The starting design was a helical minibinder of 85 residues, modelled against an SRPBCC family protein from an unclassified member of the Caldilineaceae.

Target sequence: MQASASTFIQASRNRAWSVFTDTSAWPAWYDGIRHAAWVEGKPWADGSMLRLDSRWGVLLACVRLAAEPSMAVIEVRIWSSTAVLVFEVEDSVGGCQAKVRETWHGPAAWLGPITHPARTEKLTRAMAAFRHCAEAL

Starting design: DEEKLKASIKSTEDVIDFAEKEYGIDLSDLRDELKNNAKTVDDSFKVLMKVLDKVEPIDPEQAKFAKAFMKDDHKDYKAHKARNQ

Backbone model:
Amino acid sequence: MQASASTFIQASRNRAWSVFTDTSAWPAWYDGIRHAAWVEGKPWADGSMLRLDSRWGVLLACVRLAAEPSMAVIEVRIWSSTAVLVFEVEDSVGGCQAKVRETWHGPAAWLGPITHPARTEKLTRAMAAFRHCAEAL
Amino acid sequence: DEEKLKASIKSTEDVIDFAEKEYGIDLSDLRDELKNNAKTVDDSFKVLMKVLDKVEPIDPEQAKFAKAFMKDDHKDYKAHKARNQ
């Protein structure tokens, strides 16, 4: 199961990357996240671990790739399943285009017919808030 | 709607299969309840919550997380369905 959203941002690609990689700012834009803290490894290094305090409970996220300033891949374990988050940003006329994609694997992914439209809607709102954060400077 | 019910039942079956394998528990009564009694997505979701109730004594942190997550998603499904009627 996959959900995604994108937005155009009237700011540089490097500005958008800086907002994304500042995990202390995630509560301002990422749906359900209340706090984020690095718990293992150097921030954004391959295999580094991020603790996410969410409205559902604690999540552990592992960085699989951080290709500054263009792409990040994070793996999150959610009970019986995993979610892979891909953040991408590309230059575009007048700014940049930023995209998040969540791909869910395992038994939790089978709820897609129930939750997929809602998750896409939540990601769309999150990307609008992300755009606001990136453009506010 | 009937397609969403079939997908929901399949999803709850897959959770039952996972929980039996991972935790070594017998969920045959809940599998039978799902097969025989689940007429709506809400019925399938209720069976899913009963599965997580069986898991909770064994793995309380994961079961509590899954309950909170899936209740939130089911609430969103019901709100989305109501808006589109």

The binder lay on the target mainly through helices 1 and 4. Its V15, F18, Y23, L52 and Q62 surrounded the target's loop residue W79, while its F65, A68 and F69 covered a second target loop tryptophan, W56. Further along helix 4, binder residues D72, D76 and R83 formed salt bridges with the target. Every structure and every effect on binding described here was a computational judgement from a predicted interface, and none was measured. Each mutant was compared with its parent, the best design up to that point.

The mutant D14->N/D72->R/D76->S was predicted to be damaging. It could not be placed confidently on the target, leaving only the parent's contacts as a guide. There, binder D72 had paired with target R55 and K122 and hydrogen-bonded to W56, and binder D76 had paired with K122 and rested on target A118. D14, in helix 1, had only grazed target P107. Removing three carboxylates and setting an arginine beside basic residues plausibly spoiled the charge match, although no single edit could be blamed.

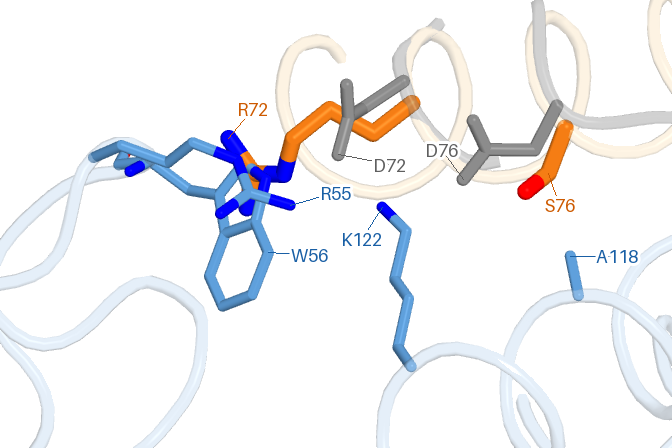
D72->R and D76->S are overlaid on the parent's pose near target R55, W56, A118 and K122, with old side chains in gray, new ones in orange and target residues in blue. The close-ups each come from a single predicted structure, whose polar contacts are dashed; only those that persist from model to model count as bonds in the text.

With F65->Y in helix 4, predicted binding was weaker. The phenylalanine had lain against target W56, G57, L59 and I78, and no reliable arrangement emerged for the mutant. Tyrosine adds only a hydroxyl, which may have lacked room or a hydrogen-bonding partner on this largely nonpolar patch.

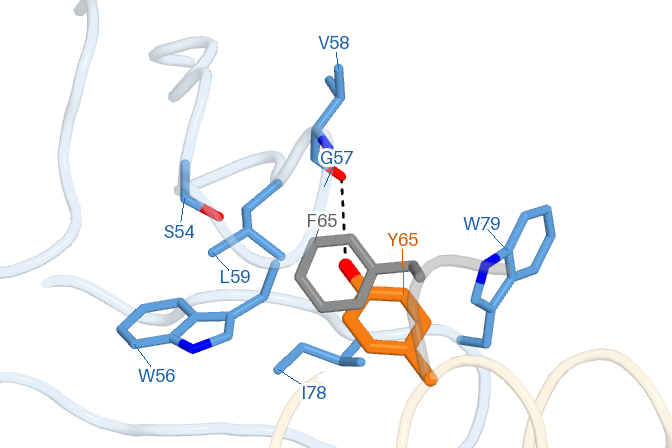
F65->Y is shown with target W56, G57, L59, I78 and their neighbors.

The calculation disfavored A7->E/F18->V/F69->L, and left its position on the target uncertain. In the parent, binder A7 had touched target P113, binder F18 had spanned target W79, S80 and P107, and binder F69 had leaned on target W56. A charge beside a proline and the loss of two aromatic rings could each have weakened nonpolar packing, but their effects were not separable.

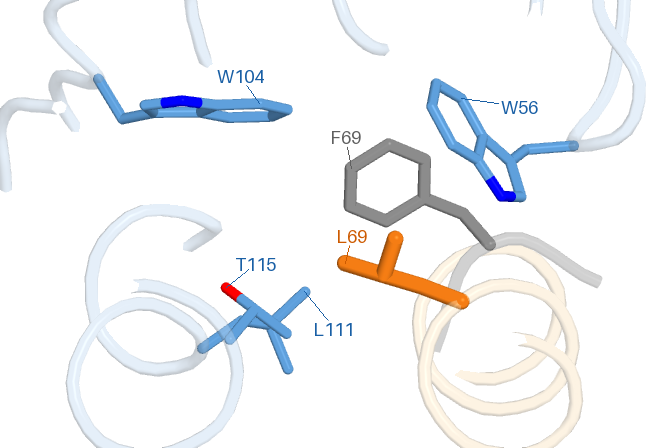
F69->L is shown among target W56, W104, L111 and T115.

L52->E, in helix 3, scored below the parent. The leucine had formed part of the lining around target W79, and the mutant gave no dependable model of the complex. A carboxylate is costly to bury without a partner and probably suited this hydrophobic site poorly.

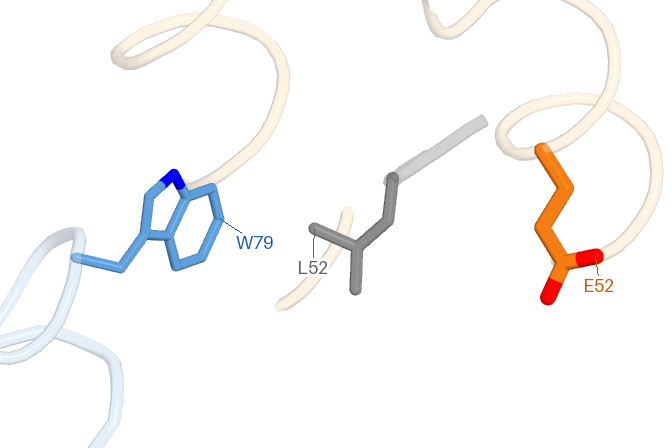
L52->E is overlaid on the parent's pose beside target W79.

M70->I, in helix 4, was predicted to be tolerated, scoring about level with the parent, and was not kept. The methionine had contacted W110 and L111 in a helical stretch of the target. Isoleucine preserves hydrophobic character, but the mutant's placement was too uncertain to show whether it preserved those contacts.

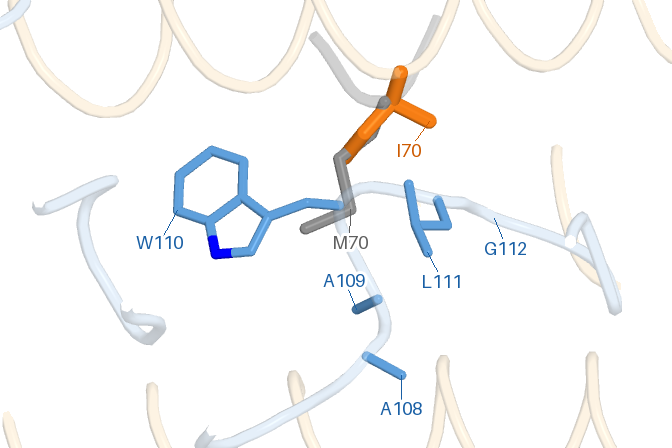
M70->I is shown against the target stretch from A108 to G112, including W110 and L111.

H80->W, near the end of helix 4, was predicted to be advantageous. Histidine had reached only target P117, whereas tryptophan extended over P117, A118 and E121. The broader ring may have seated this end of the binder more firmly on the target helix. Consistent with that, binder D73 gained a salt bridge to target R119, and binder D72 and Y77 settled against target W56 and T115, respectively. This mutant became the parent.

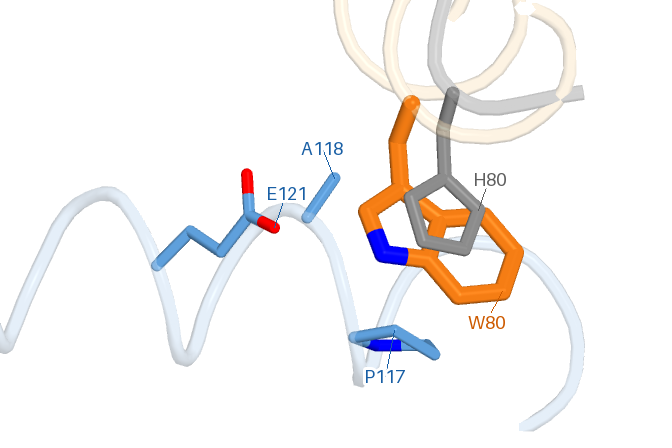
H80->W is shown with target P117, A118 and E121.

Predicted binding was weaker for F18->W/D73->E/W80->Y. Binder W18 kept the phenylalanine's contacts and added target W110. Binder E73 gave up packing on target T115 but paired with K122 as well as R119, and binder Y80 met the same residues as the tryptophan had. Although binder S11 gained a hydrogen bond to the backbone of W110, target W79 lost its packing with binder V15 and its hydrogen bond with binder Y23. The bulkier ring at position 18 may have disturbed the enclosure of W79, but it was not tested alone.

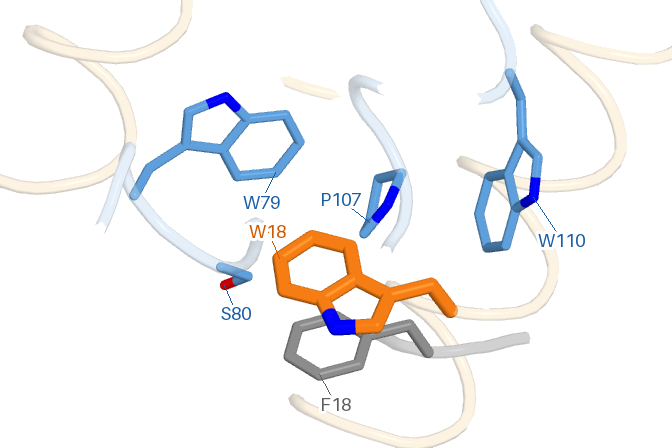
F18->W is shown with target W79, S80, P107 and W110.

V15->I, in helix 1, was disfavored by the calculation. Isoleucine retained the valine's contact with target W79 and also reached P107. However, binder F18 lost P107, binder S8 left target I114, and the salt bridge from binder D73 to target R119 disappeared. The extra carbon may have crowded a site with little spare room and shifted the surrounding interface.

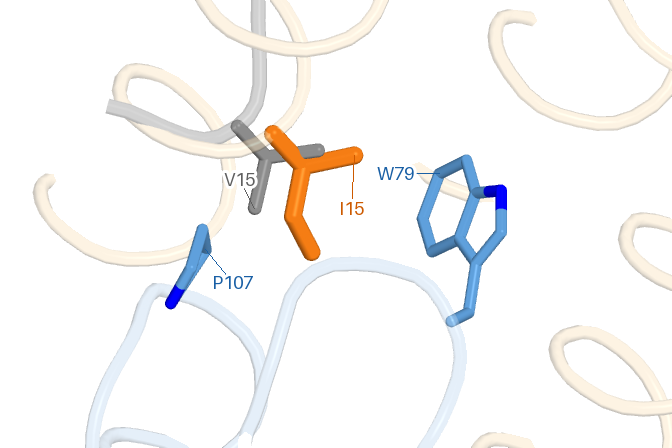
V15->I is shown beside target W79 and P107.

A7->I/F18->Q/W80->A scored far below the parent, and no trustworthy pose was obtained. Alanine removed the ring that had covered target P117, A118 and E121, and glutamine replaced the ring on target W79, S80 and P107 with a flexible polar chain. Isoleucine added bulk where binder A7 had met target P113. Losing aromatic packing in two separate regions was a likely cause, though each edit's share was unknown.

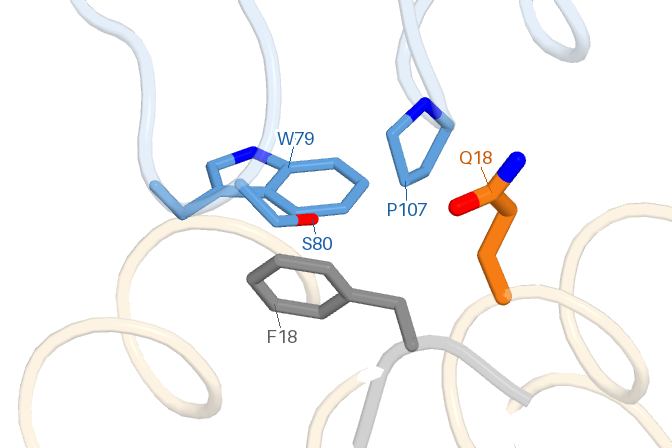
F18->Q is shown with target W79, S80 and P107.

For F18->Y/F65->L/D73->E, predicted binding was stronger. Binder Y18 stayed on target W79, S80 and P107, and binder L65 held target W56, G57 and L59 while releasing I78. The longer acid at binder position 73 left target T115, lay along R119 and formed salt bridges with both R119 and K122. That added reach may have helped, but D73->E had also appeared in a disfavored mutant, so the gain could be assigned only to the combination. All three edits were carried forward.

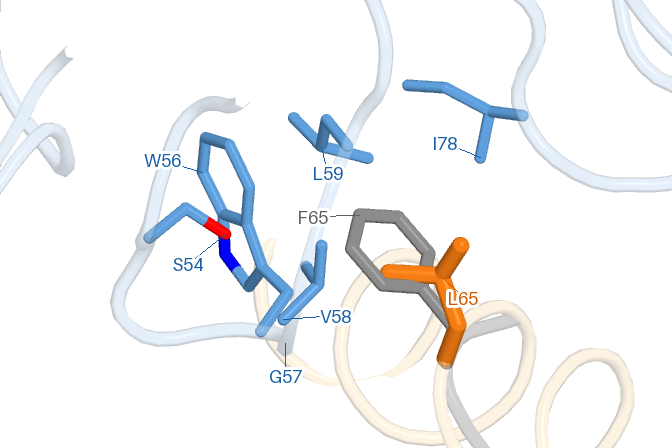
F65->L is shown with target W56, G57, L59, I78 and nearby residues.

The helix 3 edit V55->T was predicted to be damaging. Both side chains merely brushed target W79, but in the mutant binder Y23 no longer packed against that ring, while binder Y77 regained target T115. The new hydroxyl may have acted indirectly, by unsettling the binder's own packing around the tryptophan.

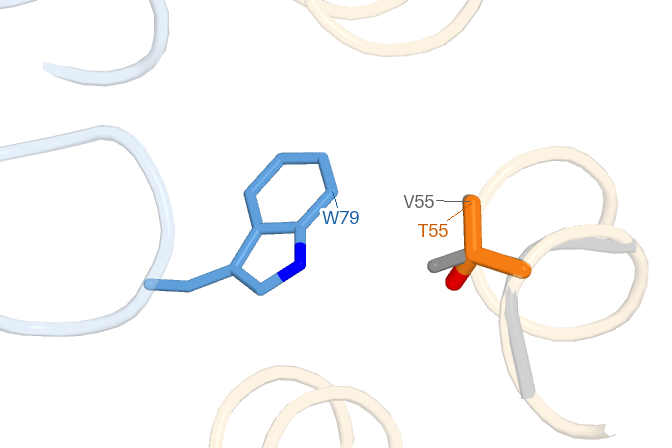
V55->T is shown near target W79.

K10->E, in helix 1, left predicted binding essentially unchanged and was not adopted. Neither lysine nor glutamate made a persistent contact with the target, which probably explained why a charge reversal was tolerated. Binder W80 lost its contact with target A118 at no evident cost.

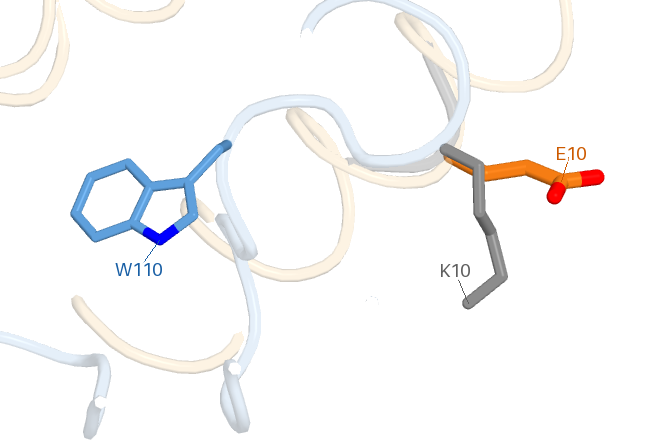
K10->E is shown near target W110.

The calculation strongly disfavored A7->V/Y18->H/L65->M. Binder V7 still met target P113, binder H18 kept the tyrosine's partners and added a hydrogen bond to target S80, and binder M65 exchanged target G57 for I78. Elsewhere, binder S11 gained a hydrogen bond to the backbone of target W110, while binder D14, Y23 and E73 lost packing on target P107, W79 and R119, respectively. These modest changes did not readily explain so large a drop or single out an edit.

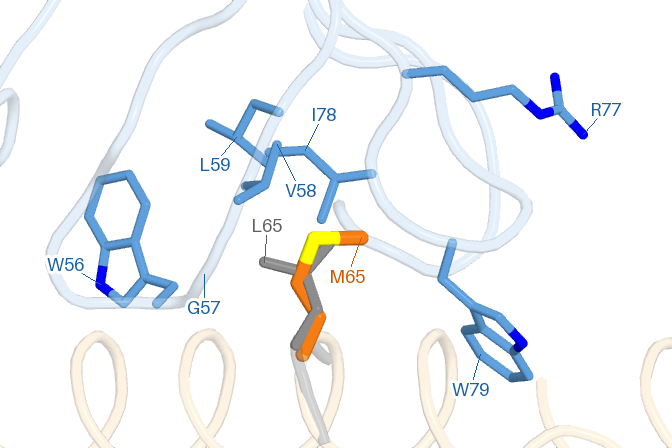
L65->M is shown with target W56, G57, L59, I78 and adjoining residues.

V15->T scored above the parent and replaced it. Valine had touched target W79 and P107, whereas threonine touched only W79. Earlier in helix 1, binder E3 and K10 came into contact with target P113 and W110, although binder Y18 and E73 lost packing on target P107 and R119. Threonine is close to valine in size and more polar, and it made no evident hydrogen bond to the target. Taken with the isoleucine result, this suggested that a compact side chain here let helix 1 settle more favorably.

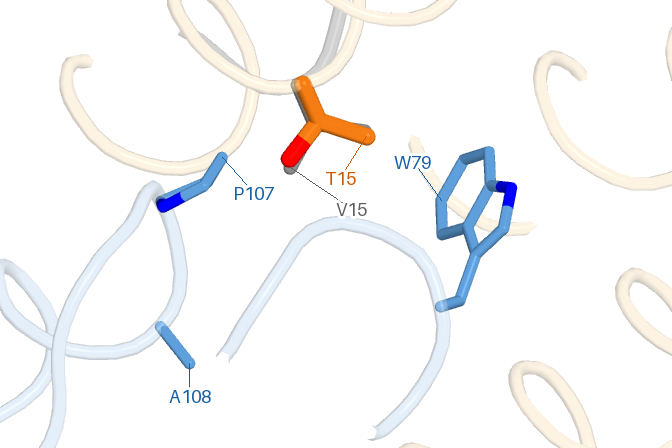
V15->T is shown with target W79, P107 and A108.

Predicted binding was much weaker with D14->R. In this parent, the aspartate in helix 1 rested on target P107 and hydrogen-bonded to W110. Arginine lay against W110 but made neither of those interactions. Binder S11 also lost its hydrogen bond to the backbone of P107, and the recently acquired contacts of binder E3 and K10 vanished. Gains elsewhere, including a hydrogen bond from binder Q62 to the backbone of target W79, did not compensate. The site appeared to suit a short hydrogen-bond acceptor, a role that the long, cationic arginine could not fill.

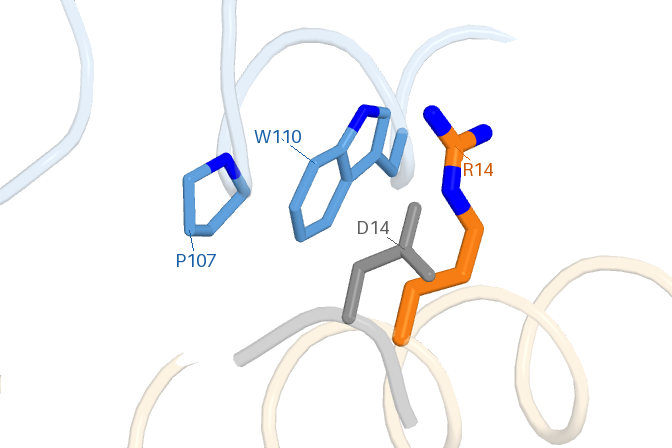
D14->R is shown with target P107 and W110.

S11->M/D14->F/Y23->W was predicted to be severely damaging. Binder M11 contacted target W79, P107 and L111, and binder F14 contacted target P107 and W110, while binder W23 found no lasting partner on the target. The original side chains had hydrogen-bonded to the P107 backbone, W110 and W79, respectively, and all those bonds were lost. Binder Y18 also came away from target W79 and S80. Added hydrophobic bulk seemed a poor substitute for these directional interactions, although the edits were tested only together.

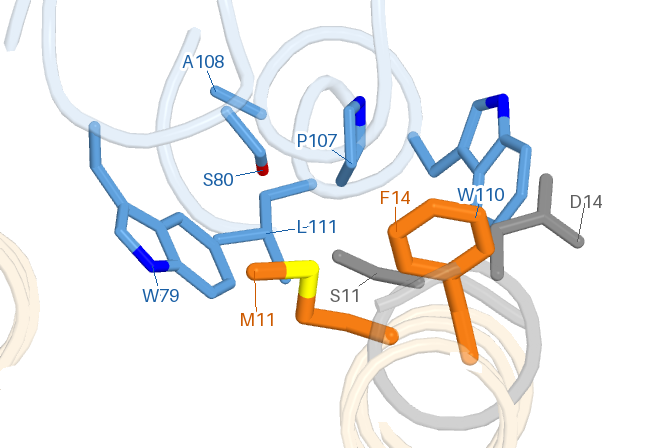
S11->M and D14->F are shown with target W79, P107, W110, L111 and their neighbors.

The best design overall therefore carried V15->T/F18->Y/F65->L/D73->E/H80->W. It scored far above the starting design, and its interface was predicted with confidence.

Final design: DEEKLKASIKSTEDTIDYAEKEYGIDLSDLRDELKNNAKTVDDSFKVLMKVLDKVEPIDPEQAKLAKAFMKDEHKDYKAWKARNQ

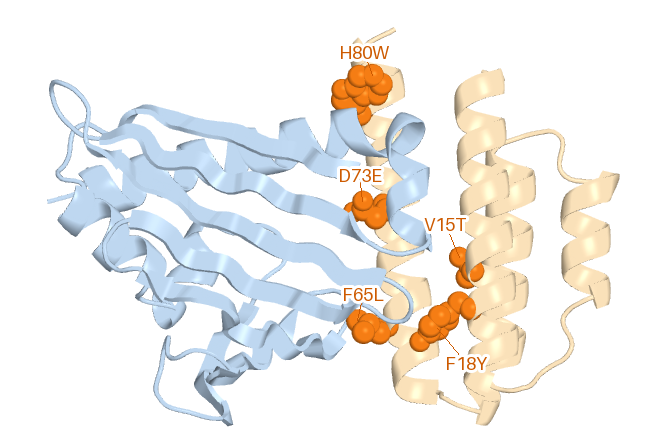
The whole final complex is shown with the target in pale blue, the binder in pale orange and the side chains that differ from the start as orange spheres.

Taken together, the predictions favored a binder that enclosed target W79 without crowding it. That meant a compact threonine at binder position 15, nonpolar residues at 52 and 55, and tyrosines at 18 and 23, which in the final model hydrogen-bonded to target R77 and W79, respectively. Alongside them, the short polar S11 and D14 supplied hydrogen bonds to the target's P107 backbone and W110. The patch around target W56 was best served by hydrophobic binder residues such as L65 and F69. The target's basic R55, R119 and K122 were matched by acids at binder positions 72, 73 and 76, and its helical surface at P117 and A118 by a tryptophan at 80.

Among single edits, the calculations disfavored a positive charge at binder position 14, extra bulk at 15, an acid at 52 and a hydroxyl at 55 or 65. On the less direct evidence of combined edits, they also argued against stripping the acids from helix 4, removing the aromatic rings at 18, 69 or 80, and trading the hydrogen-bonding residues at 11, 14 and 23 for larger hydrophobic ones.